# Reshaping a nanobody against a NIL domain-containing protein

The target is a NIL domain-containing protein from Pseudomonadota, and the 144 residues used here may be just one domain of it.

Target sequence: MNFKECQEKTKSSIIKVSDKGSTHATFLNKENFSYTVVKFDGCVVKNAIACDWIIEKAGVGRLVVELKGSDVDHAAEQIAAALRFLQEKGLKDLKVAALIICSRYPSIDTKVQRIKQRLARDYRAPVTVKTDGRNLVFDKLLKF

The binder is a 112-residue nanobody.

Starting design: EVQLVESGGGLVQAGGSLRLSCVASGITISNSYMAWYRQPPGNERDWVATIYGSRTNYADSVKGRFTVSRDNAKNTLYLQMNSLEPEDTATYYCWDVSKNIWGQGTLVTVSS

Predicted structure:
């Protein structure tokens, strides 16, 4: 996977992604594994529906990430578009999953279950929805 | 007792070949998400290769020289390393990614 200027390779002990607001997600990386962090919306994909970030842990998996998803149905469409993009680019060599960080979890609980079922059916991608994206463990989000 | 045990490391001259083995016990690794990582002296662990079902993937630095494979009957993961270079010197680890089980490692030293 190579998206040139839209990506950063890093072995930092904490992997961080954020939106223009205060919303962020961090992934613990105490053993300094190699990650590729891709700015998807506004860099790889312009003027089309896209999730915010794609994160690859080398040899382990890819995570498509939507931050500040106050509308879970819209976030699901952004995630689906990113998963479809990966399939169309032939990037099927690794496990894929999705992460949605949203401002309010309880108000979207029923919708969350429908979205998880749809994306698992259509893309074999487990979905995690959280209101707090701090100190995540990347491998657990792949739900092997 | 669940464990992964690597073997086949040693000293080899540049241009040479080695085959590493990773024998699993207490678990079955057929069709598991398995990887090889290596840790060069004084450095962090680097990804080498991954095998999942029939799919294989390699780090750019080893592509075309290393081959990962699996023997389900022997419950063993292999790494065939050809055209070895001094920069391939490292402790090589087998990892069952889905179960998060690491082997203890086997040392490979490539001399000039």

The site is mostly loops. The nanobody meets the target at K11, at N32 and F33, along A58 to V60, around K92 to K95, and at the terminal F144. Numbering runs sequentially along each chain, with no antibody scheme.

Every structure and binding effect here is predicted by computation, not measured. Each variant is built on and compared with the working design, the best so far. Replacements are always in the nanobody.

## Y33→M + T50→Y

Y33, in CDR1, hydrogen-bonds to the backbone of target V60 and K95 and packs against both, as well as F144. T50, in CDR2, rests on target G59 and bonds to its backbone.

Predicted binding is far weaker, with no reliable placement on the target. Methionine lacks a hydroxyl and tyrosine may crowd G59, but either could be responsible.

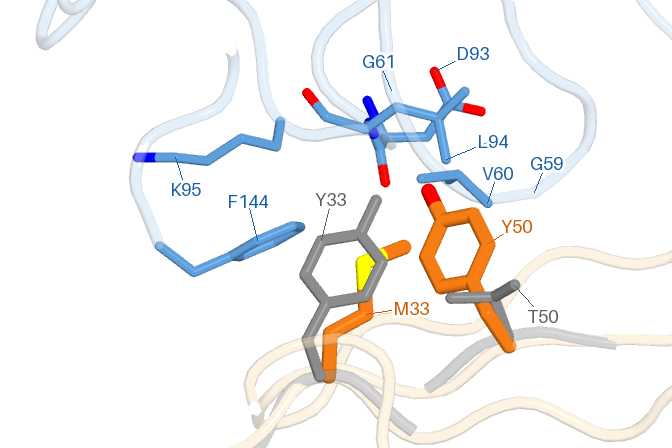
Y33→M + T50→Y laid onto the earlier pose near target G59, V60 and K95, with old side chains gray, new ones orange and target residues blue. The close-ups each come from a single predicted structure, whose polar contacts are dashed; the discussion ignores those that don't recur across predictions.

## Y33→Q

Glutamine alone replaces the tyrosine that links target V60, K95 and F144.

This variant is predicted to bind much more weakly, and its pose is uncertain. An amide can form hydrogen bonds, but in this setting it apparently cannot make up for the ring.

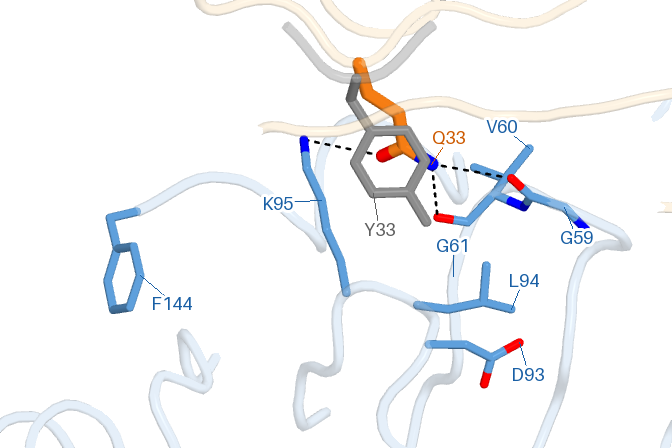
Y33→Q beside target V60, K95 and F144.

## N57→Y + S98→D

N57, in CDR2, lies against target D93 and hydrogen-bonds to it. S98, in CDR3, touches target F144.

Predicted binding is far weaker, and no dependable complex emerges. Tyrosine may be too bulky, or aspartate may sit poorly by the target's terminal ring.

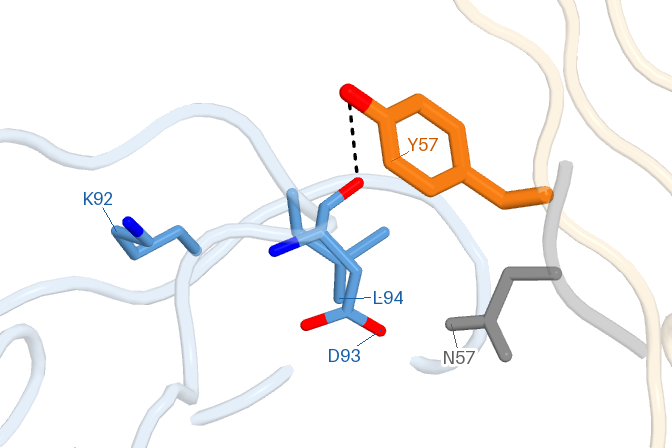
N57→Y near target K92, D93 and L94.

## S98→F

The small serine against target F144 becomes a phenylalanine.

The variant is predicted to bind far more weakly, without a trustworthy pose. Aromatic rings often pair well, but there may be no room for another here.

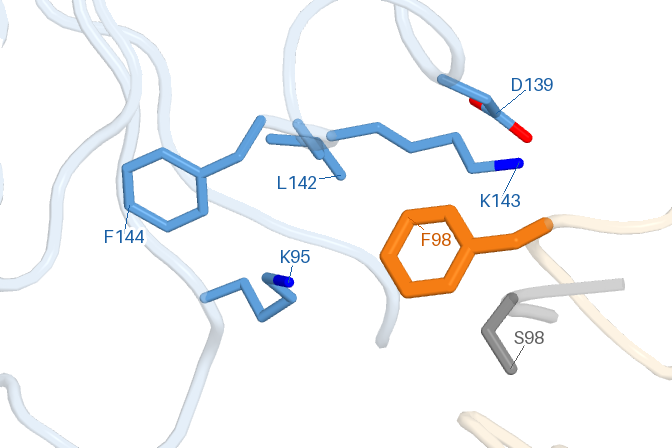
S98→F near target L142, K143 and F144.

## Y33→R + S98→G

Both old residues touch target F144, and Y33 also holds V60 and K95.

Predicted binding is much weaker and the docking is unresolved. Arginine brings positive charge near target K95, while glycine removes a side chain and loosens the loop. Either might hurt.

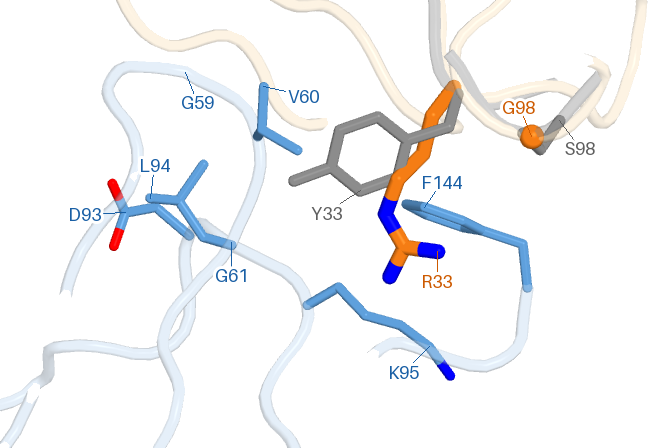
Y33→R + S98→G laid onto the earlier pose near target V60, K95 and F144.

## W95→R

W95, in CDR3, packs against target F33 and V60.

With arginine, the nanobody is predicted to bind more tightly. R95 forms a salt bridge with target D139, on a helix. The tryptophan's packing goes, as does a hydrogen bond from the nanobody's Y37 to the backbone of target A58. The charge pair probably outweighs those losses, and R95 joins the working design.

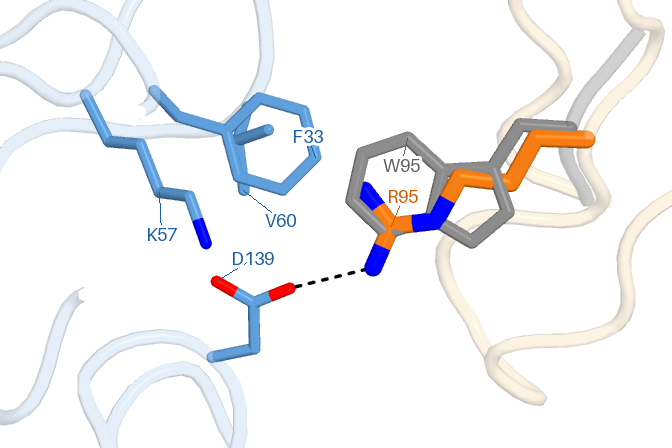
W95→R among target F33, V60 and D139.

## V97→I

In the new working design, CDR3's V97 touches target V60 and F144.

Predicted binding is stronger. Isoleucine keeps the same partners, and its extra carbon likely fills the hydrophobic space between them better. I97 is carried forward.

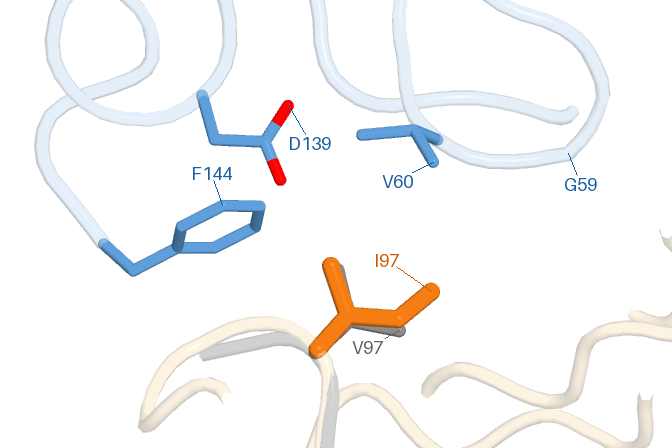
V97→I beside target V60 and F144.

## Y33→W + N57→R

Y33 still bonds to the backbone of target V60 and K95, and N57 to target D93.

The pair is predicted to bind far more weakly, with no convincing pose. Arginine might seem a natural partner for D93, but both new side chains are larger, and either may not fit.

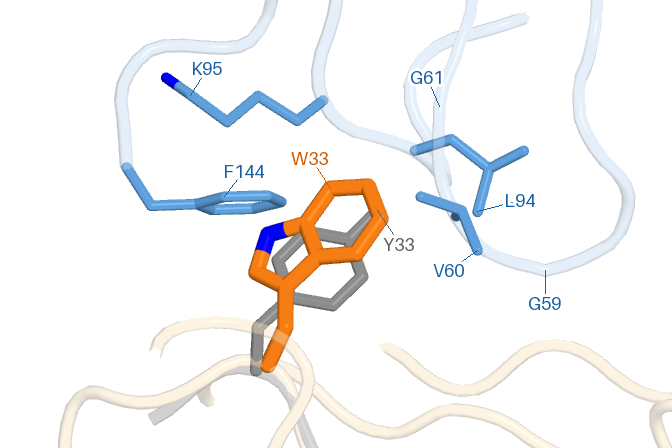
Y33→W laid onto the earlier pose near target V60, K95 and F144.

## Y33→K

Lysine takes the tyrosine's place among target V60, K95 and F144.

Predicted binding is much weaker, and the model cannot settle on a complex. A positive charge may be unwelcome so close to target K95.

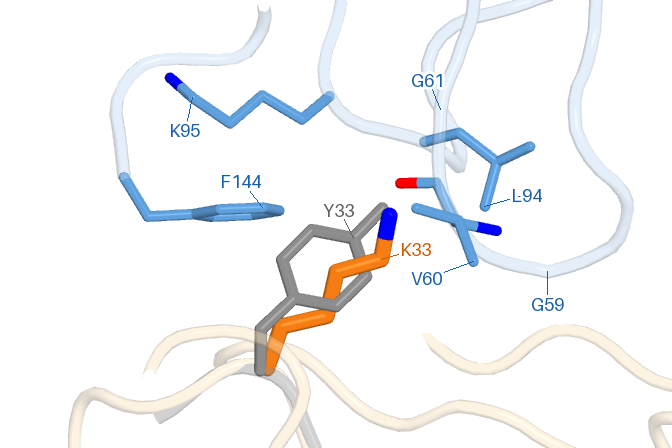
Y33→K laid onto the earlier pose near target V60, L94 and K95.

## N57→Y + S98→T

These replacements alter the hydrogen bond to target D93 and the contact with target F144.

Predicted binding is far weaker, leaving the pose in doubt. Both variants with Y57 fare badly, which casts suspicion on its bulk, although both also change S98.

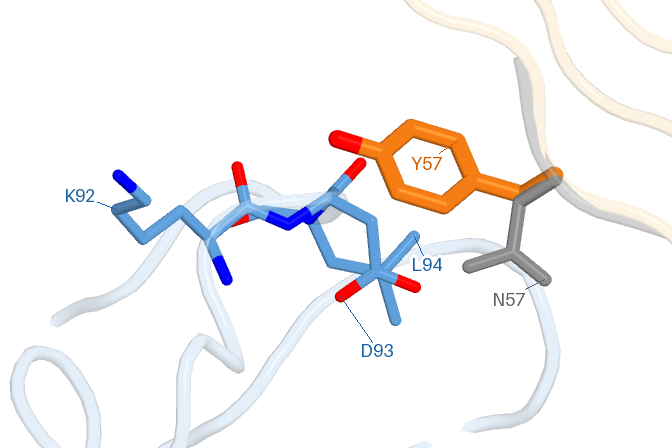
N57→Y laid onto the earlier pose near target K92, D93 and L94.

## Y33→I

Isoleucine replaces the ring that packs on target V60, K95 and F144.

It is predicted to bind much more weakly, with no secure placement. A purely hydrocarbon side chain cannot hydrogen-bond to the target's backbone, which may explain the loss.

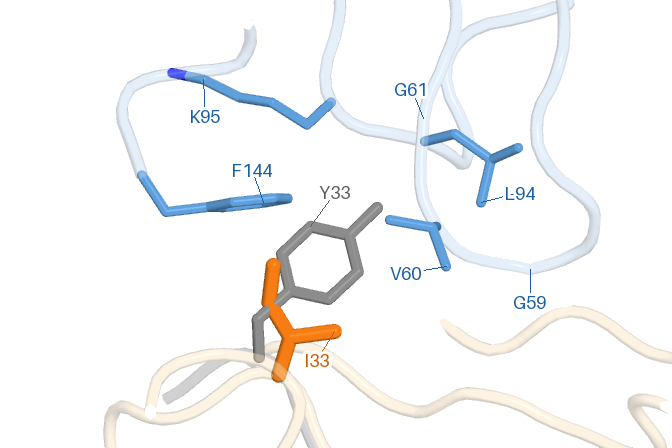
Y33→I near target V60, K95 and F144.

## Y33→D

Aspartate goes in where tyrosine bonds to the backbone of target V60 and K95.

Predicted binding is far weaker and the pose unreliable. The nearby target lysine brings no rescue, perhaps because aspartate is short and costly to bury.

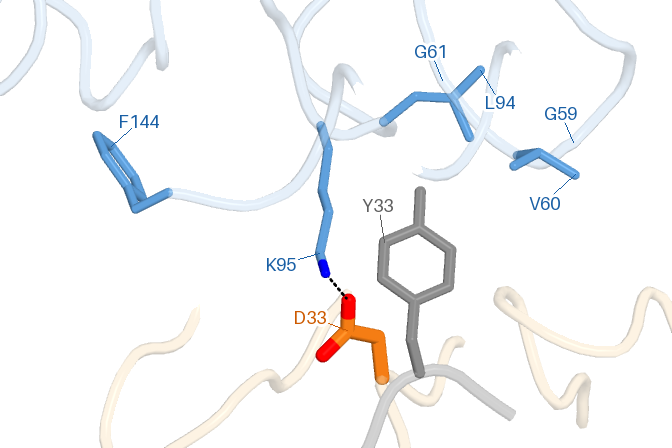
Y33→D near target V60, L94 and K95.

## Y33→E + N57→Q

Y33 anchors target V60 and K95, while N57 bonds to target D93.

Together the replacements are predicted to bind much more weakly, and the complex is poorly defined. Glutamate may suffer from burial, or glutamine may overreach D93.

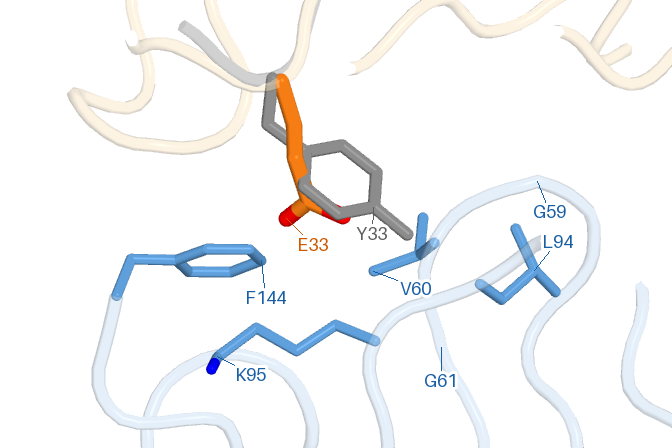
Y33→E laid onto the earlier pose near target V60, K95 and F144.

## Y33→Q + N57→T

The same positions change, one facing target V60, K95 and F144, the other target D93.

This variant is predicted to bind more tightly, and it becomes the working design. Q33 hydrogen-bonds to the backbone of target G59, V60 and K95 and still touches F144. T57 gives up the hydrogen bond and only grazes target D93 and L94. Meanwhile the nanobody's Y52 gains packing on target L94, and its R55 on target K92.

A neutral amide suits exposed backbone because it both donates and accepts hydrogen bonds. Yet Y33→Q alone did badly in the starting design. The difference may come from T57, from R95 and I97, or from their combination.

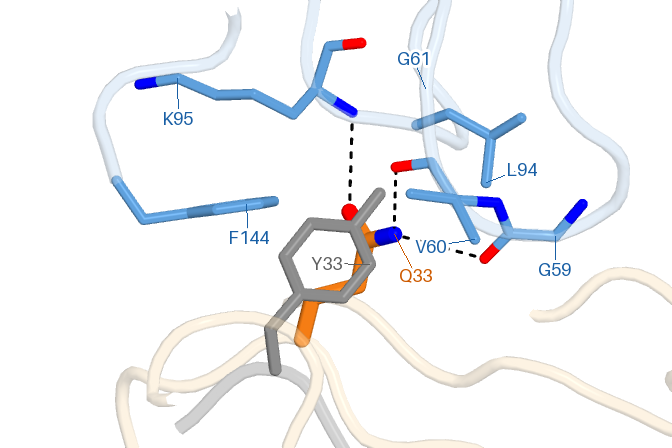
Y33→Q beside target G59, V60, K95 and F144.

## Q33→D + I97→W

Q33 bonds to the target's backbone at G59, V60 and K95, and I97 packs on target V60 and F144.

Predicted binding is far weaker, with no credible pose. Aspartate lacks the amide's donor group and has already fared badly here, so the effect of tryptophan's bulk stays unknown.

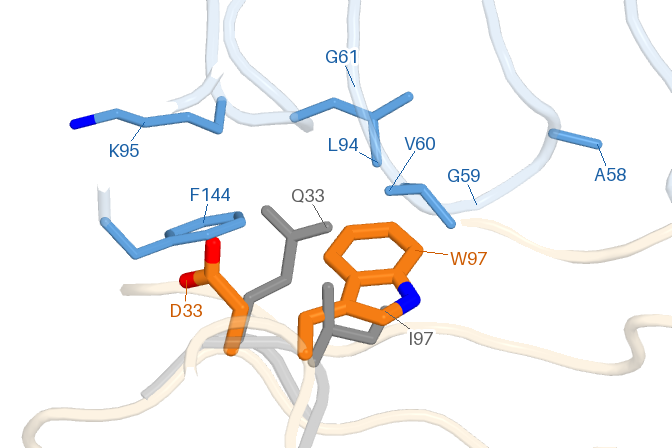
Q33→D + I97→W laid onto the earlier pose near target V60, K95 and F144.

## Y52→N + R55→Y

In CDR2, Y52 packs on target L94 and K95. R55 lies against target K92 and D93 and bonds to the backbone of K92.

Predicted binding is stronger, and both replacements are kept. N52 hydrogen-bonds to the backbone of target D93, while Y55 packs on K92 and D93 without the arginine's bond. Q33 now reaches target L94, and T57 settles against D93. The smaller asparagine may let the loops close in, and tyrosine removes a positive charge near target lysines, but their contributions cannot be separated.

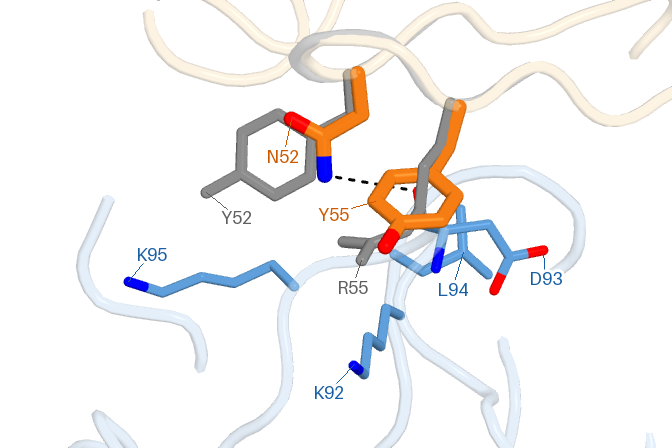
Y52→N + R55→Y along target K92, D93, L94 and K95.

## The resulting design

The best design carries Y33→Q + Y52→N + R55→Y + N57→T + W95→R + V97→I. It is predicted to bind far more tightly than the start, and its modelled interface is confident.

Final design: EVQLVESGGGLVQAGGSLRLSCVASGITISNSQMAWYRQPPGNERDWVATINGSYTTYADSVKGRFTVSRDNAKNTLYLQMNSLEPEDTATYYCRDISKNIWGQGTLVTVSS

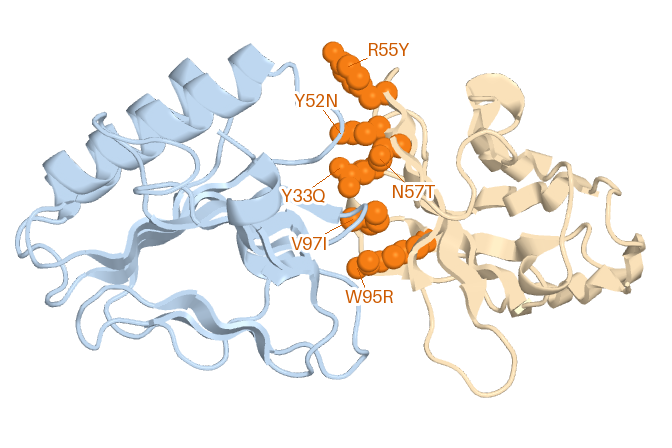
The whole final complex, with the target pale blue, the nanobody pale orange and side chains that differ from the start as orange spheres.

## What this target wants

The predictions favor neutral hydrogen-bonding side chains facing the target's exposed backbone. Q33 serves target G59, V60 and K95, T50 serves G59, and N52 serves D93. Position 33 depends on its setting: tyrosine works, and glutamine does so only alongside other replacements. Along target K92 and D93, the favored combination includes an aromatic Y55 and a small T57.

In CDR3, the predictions favor arginine at 95 to pair with target D139, and a medium-sized hydrophobe at 97 against target V60 and F144. S98 is best left in place beside F144.

The unchanged framework completes the modelled interface. Y37 and W102 pack on target F33, W47 on target A58 and G59, and E44 on target N32. The nanobody's D46 and D60 form salt bridges with target K11 and K9, respectively.

The predictions argue against charged or purely aliphatic side chains at 33 and a bulky ring at 98. Larger residues at 50 and 57, and tryptophan at 33 or 97, also look risky, though they appear only in paired replacements.